Target (DUF2285 domain-containing protein from Hyphomicrobiales): MPFRALRVAGGCSFAHDPKSPAGREPAFWLPEIDPGTLIIASAPPRFAADETLDPTTLGKVVADRSDDGDRRVVIGDARGKIHLWMNDGAPSRPAIILPLDASLEIRLEVASRFVRLLQGSDAGPLPRALQLTAQRRARLILLLHALDFRLGGAGPRDIAASLIDAEDAALPALEWKSSSTRRKANRLIHDSMALMNGGYKRLLRGD

Starting design (80-residue minibinder): MTEEEKEILKQIKELEKQFKKIAEEFKKSKNASAEEREDLKKDLVLYLAVIKAKARQIGIPYESFDEFLNSHNISVSELL

Structure prediction before any mutation:
Amino acid sequence: MPFRALRVAGGCSFAHDPKSPAGREPAFWLPEIDPGTLIIASAPPRFAADETLDPTTLGKVVADRSDDGDRRVVIGDARGKIHLWMNDGAPSRPAIILPLDASLEIRLEVASRFVRLLQGSDAGPLPRALQLTAQRRARLILLLHALDFRLGGAGPRDIAASLIDAEDAALPALEWKSSSTRRKANRLIHDSMALMNGGYKRLLRGD
Amino acid sequence: MTEEEKEILKQIKELEKQFKKIAEEFKKSKNASAEEREDLKKDLVLYLAVIKAKARQIGIPYESFDEFLNSHNISVSELL
């Protein structure tokens, strides 16, 4: 199928890389952090000319933003979203760039999803490494609740009472200190703080 | 406020705008496929985690998870 003259509509919400100079943290759609973001650039001049990419022909455009020559597009799909980072706004002879980094296999799977859209098929689900299953989502919600309790000054017993096991949280002090429920509460506190201290970036990367 | 902190605050405001759009899409998605609803739930939870992480990074208070969801007419049970 020949790839012909497609166009892109405006507005994307994310722009900043946490690896940038101090205080310029990128949006989590940057491709060096999020392998779910596909890089689109111009193929070398010897390739066929006069092709452009129009994401509106591939699905619902949820976000499209241009910033300093770069363009970030999010295309909505029944099975998830496809994130494009277009490093020249509307590159001629559009090509997929696959950095040869540790996430290369995930990037190949993301590229395959995009190819299905180009061929007029559904993209299909995200690579498993980038999925947040219902179980993992429930854990993340639990961590966010534990974080809120902790930031409000709650200790492990209060967190256990609210989020784990109210009966065990009411144990006398000696029984409480040796309980598995106290250990679970301490793990929630630890994991919630780790999530805030960079763990959210690992979730975005599929780790 | 430093230039770094101003930039992070700008990022938080942009993330909040996107969260609002996703929340509106989620509320309209009762008849959407299970896969589409799961993806919207994922985005809502991840966006809020990132917002809270960035707010903590610059030392500003932020609404609790439940308060923020409720302000968009979403209950936690809808995301589980």
């Amino acid at each position: 199928m020949p790839f012909r003259a497609l166009r892109v509509a405006g507005g994307c919400s994310f722009a900043h890389d946490p690896k940038s100079p101090a205080g310029r943290e990128p949006a989590f759609w940057l491709p060096e952090i999020d392998p779910g973001t596909l890089i689109i650039a111009s193929a070398p001049p010897r390739f066929a000319a006069d092709e452009t990419l129009d994401p509106t022909t591939l699905g619902k455009v949820v976000a499209d933003r241009s910033d300093d020559g770069d363009r970030r597009v999010v295309i909505g799909d029944a099975r998830g979203k496809i994130h494009l980072w277009m490093n020249d706004g509307a590159p001629s002879r559009p090509a997929i760039i696959l950095p040869l980094d540790a996430s290369l296999e995930i990037r190949l799977e993301v590229a395959s999803r995009f190819v299905r859209l180009l061929q007029g098929s559904d993209a299909g689900p995200l690579p498993r490494a980038l999925q947040l299953t219902a179980q993992r989502r429930a854990r993340l919600i639990l961590l966010l609740h534990a974080l809120d309790f902790r930031l409000g000054g709650a200790g492990p017993r209060d967190i256990a009472a609210s989020l784990i096991d109210a009966e065990d949280a009411a144990l006398p002090a000696l029984e409480w200190k040796s309980s598995s429920t106290r250990r679970k509460a301490n793990r929630l506190i630890h994991d919630s703080m780790a999530l805030m201290n960079g763990g959210y970036k690992r979730l975005l990367r599929g780790d | 406020m430093t230039e770094e902190e101003k930039e992070i605050l700008k990022q938080i405001k942009e993330l909040e705008k996107q969260f609002k759009k996703i929340a509106e899409e989620f509320k309209k998605s009762k008849n959407a496929s299970a896969e589409e609803r799961e993806d919207l739930k994922k985005d809502l939870v991840l966006y809020l985690a990132v917002i809270k992480a960035k707010a903590r990074q610059i030392g500003i208070p932020y609404e609790s998870f439940d308060e923020f969801l409720n302000s968009h007419n979403i209950s936690v049970s809808e995301l589980l």

The site centred on a hydrophobic helical surface of the target, including L140, I141, L144, M196, Y200 and L203, bordered by R137, H145, D148 and several loops. Binder helix 2 lay along it, with helix 3 and the tail alongside, while helix 1 made little contact. All structures and effects on binding were computed, and none was tested by experiment.

## Mutant 1

Under E14P+E38Y+L80Y, interaction with the target was predicted to be disfavoured relative to the starting design. Position 38 exchanged a salt bridge with target R137 for a hydrogen bond to the target L132 backbone, while Y80 kept the leucine's partners. The lost charge pair or proline's strain on helix 1 may have been responsible.

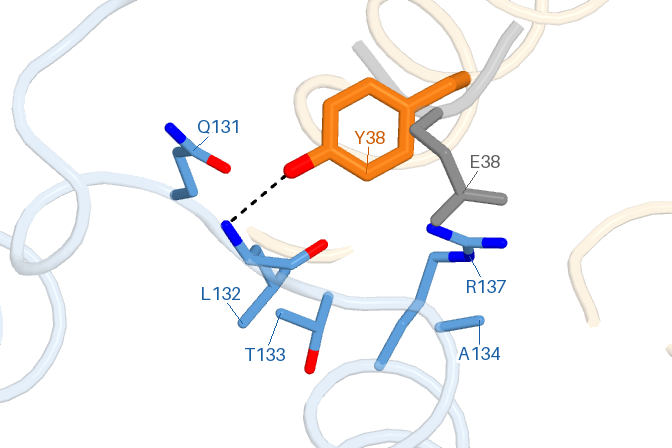
E38Y near target L132, T133 and R137, with the old side chain gray, the new one orange and target residues blue. Dashes in these pictures mark polar contacts in a single prediction; the discussion ignores those that don't recur across predictions.

## Mutant 2

K52H+A53L+V76I: no appreciable change in predicted binding. Binder H52 lacked the lysine's salt bridge to target D148, but the pose shifted and binder R56 took it over, perhaps compensating. The larger L53 reached target L144 and L195 while leaving Y200, and I76 added target I141.

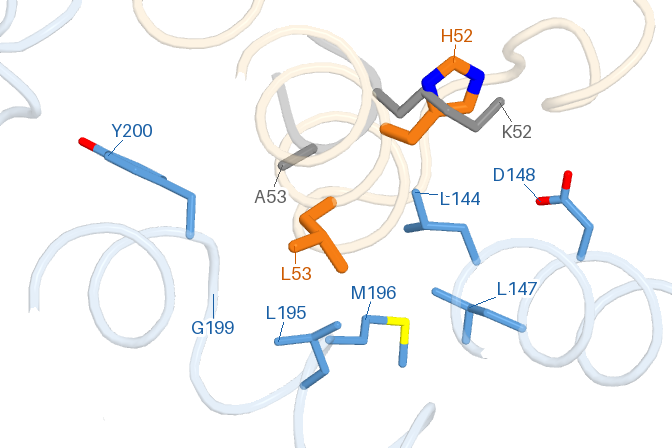
A53L and K52H near target L144, D148, L195 and M196.

## Mutant 3

F65L+S75D did not appreciably move predicted binding. In helix 3, L65 lost target I141 but retained L144, H145 and the backbone hydrogen bond to D148, suggesting that an aromatic ring was dispensable. Binder position 75 made no lasting contact in either form.

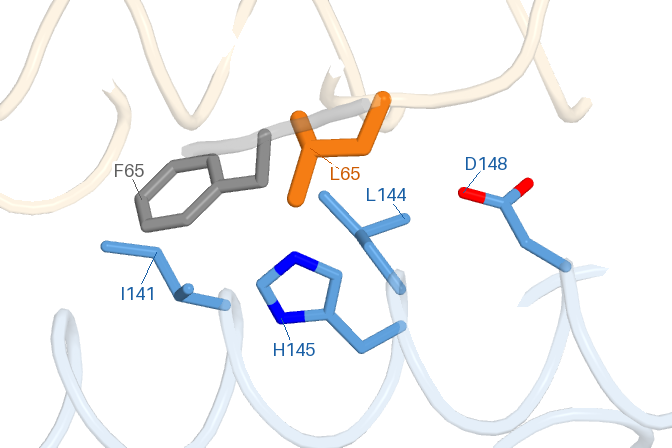
F65L beside target I141, L144, H145 and D148.

## Mutant 4

With Q11F+S33T+L46R, the modelled interaction was disfavoured. Binder L46 had rested against target L132 and L203, whereas R46 left L203 for W29, and a charge probably suited this nonpolar patch poorly. However, position 11 also moved, from target E25 to L30, E32 and I33, so the cause was not isolated. Position 33 stayed outside the interface.

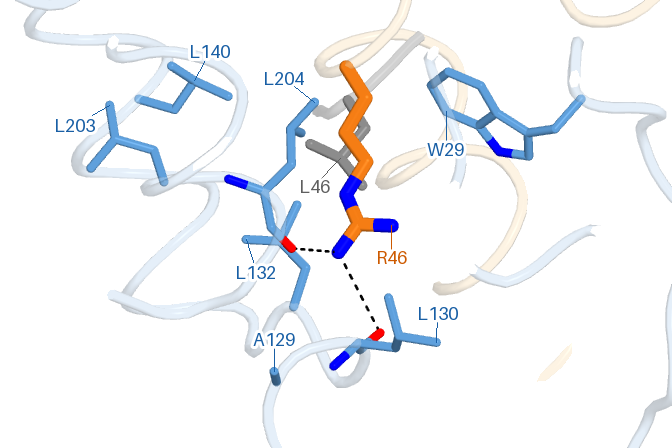
L46R among target W29, L132 and L203.

## Mutant 5

Q18Y+E38D+Q57N: much the same binding was predicted. The shorter D38 preserved the salt bridge to target R137, and N57 gave up only a marginal contact. Binder Y18 newly reached target W29 and A63, without net benefit to the mutant.

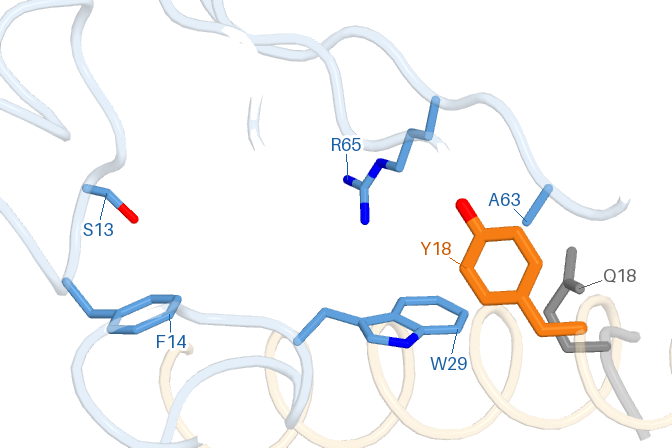
Q18Y near target W29, A63 and R65.

## Mutant 6

K10R+K42R+R56F left computed binding about where it was. Binder R10 formed a salt bridge with target E32. R42 and F56 merely kept their predecessors' partners, target L132 for the former and M193 and M196 for the latter.

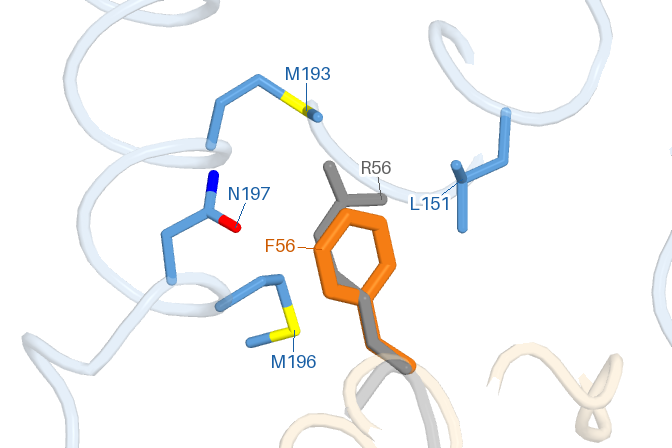
R56F near target M193 and M196, with the old binder laid onto the new pose.

## Mutant 7

Under D39T+K41R+K52R, interaction was expected to be disfavoured. T39 lost the salt bridge to target K81, R41 remained near the like-charged target R137, and R52 still paired with target D148. The pose shifted, separating binder A49 from target L144 and binder S64 from target D148. These losses together may have explained the decline.

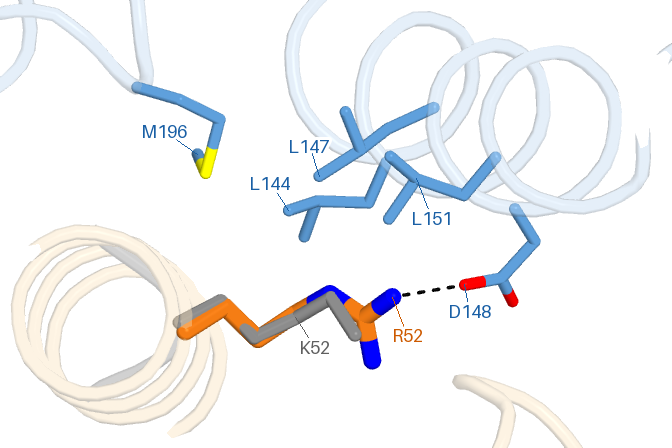
K52R near target L144 and D148, with the old binder laid onto the new pose.

## Mutant 8

Q11R+K41D: a far worse binder by prediction. Binder Q11 had touched target E25, and binder K41 had lain against target R137, so both new charges looked complementary. Yet the mutant could not be placed reliably on the target, leaving no contacts to explain the result.

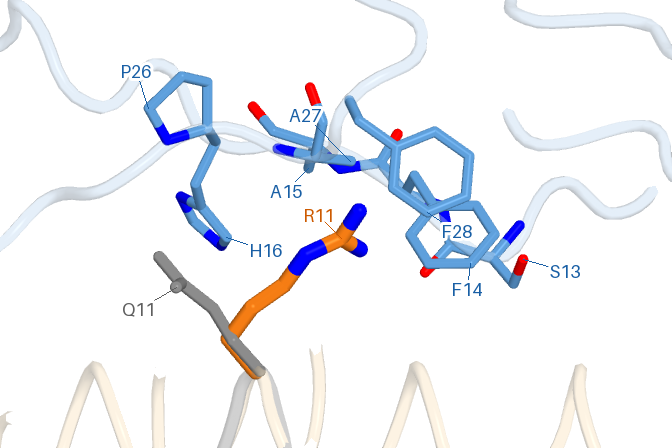
Q11R near target H16, P26 and F28, with the mutant laid onto the earlier design's pose.

## Mutant 9

E4L+V45W+S64K impaired predicted binding. W45 added target L132 and L144 to the valine's partners, but binder A49 lost target L144 and binder D66 lost its hydrogen bond to target H145. The bulky indole may have displaced its neighbours, although L4 also lost target G23. K64 stayed against target D148.

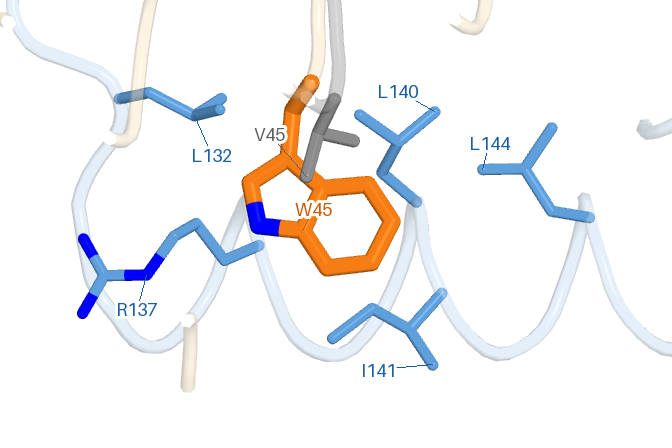
W45, replacing V45, among target L132, R137, L140, I141 and L144.

## Mutant 10

With V45I+K52F, the modelled interaction was essentially unaffected. I45 kept the valine's contacts with target R137, L140 and I141. F52 only grazed target L144 and D148, and binder R56 again supplied the salt bridge to D148, possibly masking the loss of lysine.

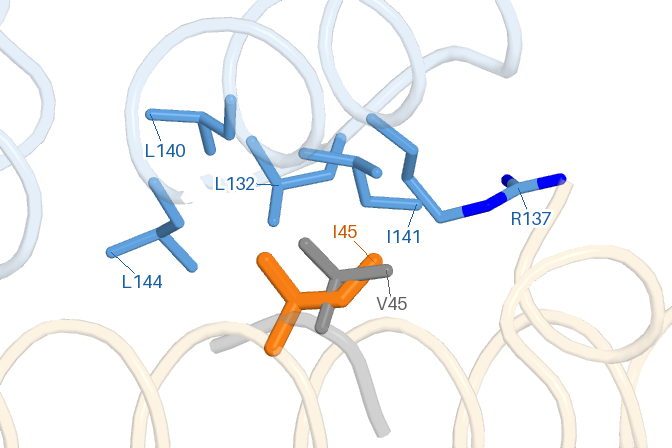
V45I against target R137, L140 and I141.

## Mutant 11

Q18E+K42R+R56F: a better predicted binder, which replaced the starting design as the best design so far. Previously free, position 18 now touched target A63 and formed a salt bridge with R72. In the shifted pose, binder E14 paired with target R65 and binder L15 met target F28. R42 added target L126 and a hydrogen bond to the L130 backbone, while F56 added target L151.

Mutant 6 had carried K42R+R56F alongside K10R without gain, suggesting that E18 drew helix 1 in, perhaps in cooperation with the other two replacements.

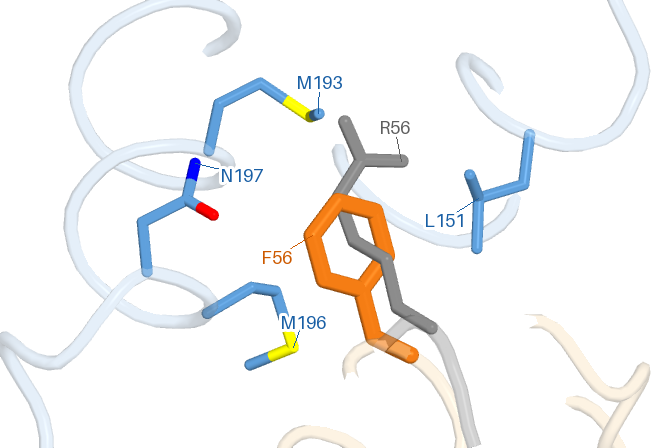
R56F beside target L151, M193, M196 and N197.

## Mutant 12

D39N+A49V improved predicted binding over mutant 11 and gave the new best design so far. Binder D39 had by then only brushed target L126. Asparagine, whose amide can donate hydrogen bonds, engaged the backbone of target A78 and R79. V49 kept target L144 and added L195, plausibly filling hydrophobic space. Either replacement could have produced the gain.

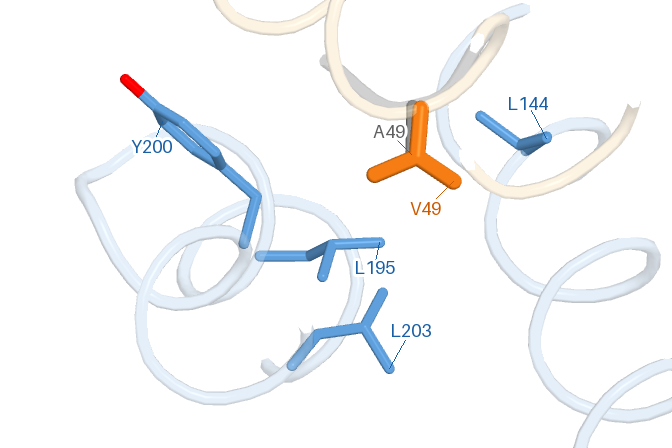
A49V among target L144, L195, Y200 and L203.

## Mutant 13

Under E14Y+E36I, interaction was predicted to be about the same as for mutant 12. Y14 lost the salt bridge to target R65 but still lay against that residue, and I36 retained target A78. The charge pair at position 14 therefore seemed nonessential.

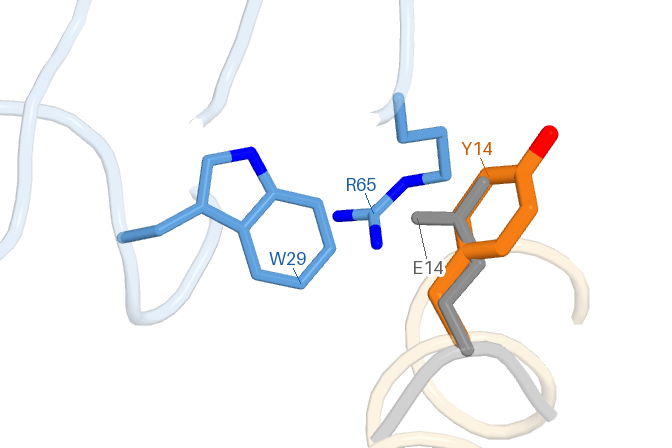
E14Y beside target W29 and R65.

## Mutant 14

E35Q+R42V+S64N: a worse binder in the model. Q35 lost the salt bridge to target R79, and the short V42 lost target L126 and the hydrogen bond to L130. Binder N39 also lost its bond to the target R79 backbone, and N64 scarcely reached target D148. Weaker anchoring to the target loops was a plausible cause.

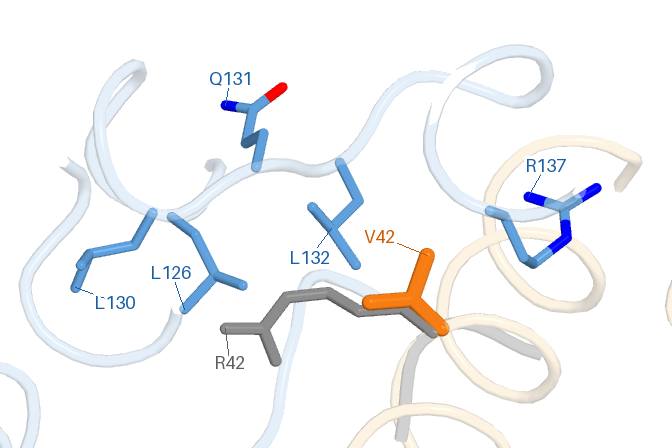
R42V near target L126, L130 and L132.

## Mutant 15

K21L+I22Y+E35W made little difference to expected binding. Y22 added target V62 as L21 drew away from it. W35 gave up the salt bridge to target R79 for glancing contacts, so losing that bridge alone probably did not explain mutant 14.

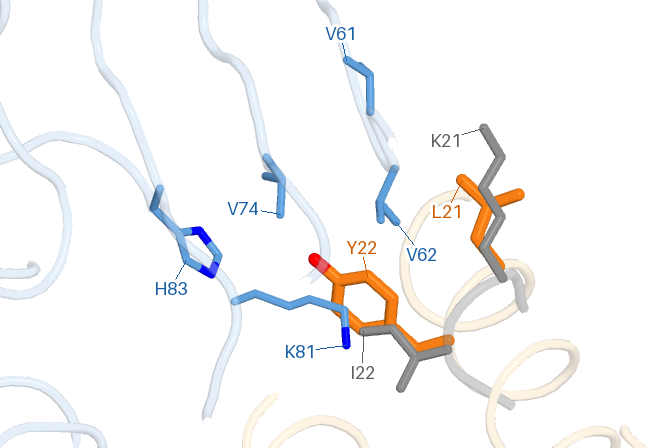
I22Y and K21L near target V62 and K81.

## Mutant 16

With I22T+I60V+D66T, the computed interaction was largely unaffected. T22 gained a hydrogen bond to target K81, whereas V60 lost target F3 and T66 lost the hydrogen bond to target H145. These changes may have offset one another.

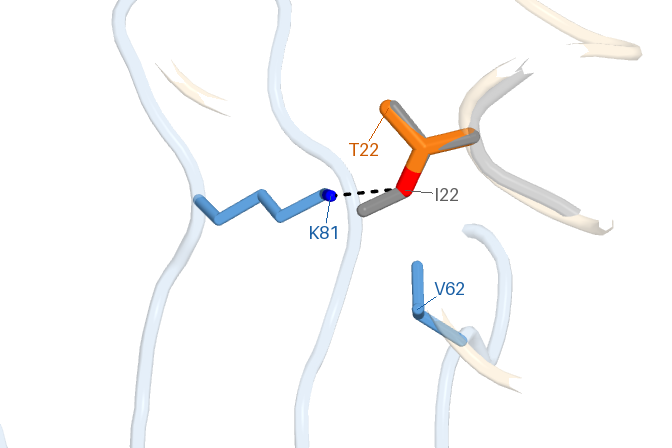
I22T beside target V62 and K81.

## Mutant 17

K30G+K54L: no clear change in predicted binding. Binder loop position 30 stayed clear of the target, and position 54 only skimmed it with either side chain, consistent with minor roles for both.

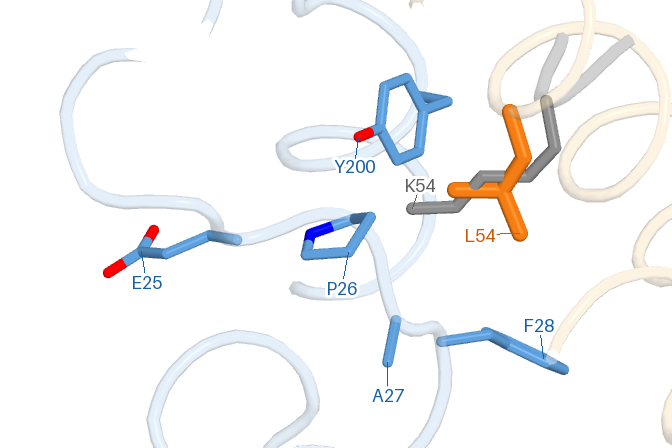
K54L near target E25, A27, F28 and Y200.

## Final design and preferences of the site

The best design overall was mutant 12, carrying Q18E+D39N+K42R+A49V+R56F. It was predicted to bind far better than the starting design, with a confidently modelled interface.

Final sequence: MTEEEKEILKQIKELEKEFKKIAEEFKKSKNASAEERENLKRDLVLYLVVIKAKAFQIGIPYESFDEFLNSHNISVSELL

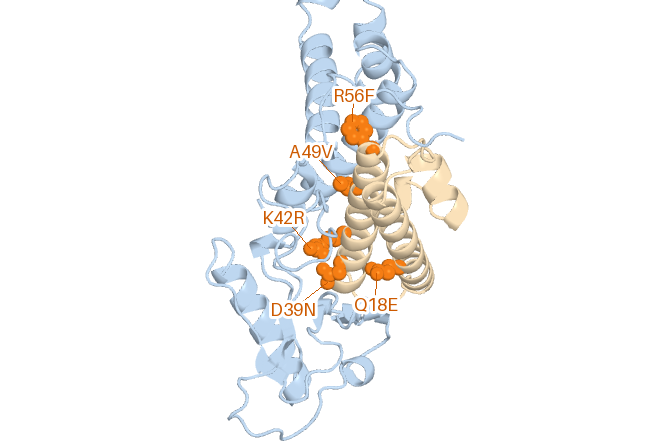
The final complex, with the target pale blue, the binder pale orange and side chains that differ from the start as orange spheres.

The predictions favoured a nonpolar face on binder helix 2, with modest aliphatic side chains at 45, 46, 49, 50 and 53, and phenylalanine at 56 against target L151, M193 and M196. Phenylalanine or leucine at binder position 65 extended this face. Around it, the favoured polar anchors were glutamate at 18 for target R72, and asparagine at 39 and arginine at 42 for target loop backbones. An acid at 38 facing target R137 and a basic partner for target D148 were also retained.

Disfavoured mutants carried proline in helix 1, tryptophan at 45, arginine at 46, threonine at 39, valine at 42, tyrosine at 38, or replacements of binder Q11, K41 or S64. The predictions argued for avoiding these, though each was tested only alongside other replacements.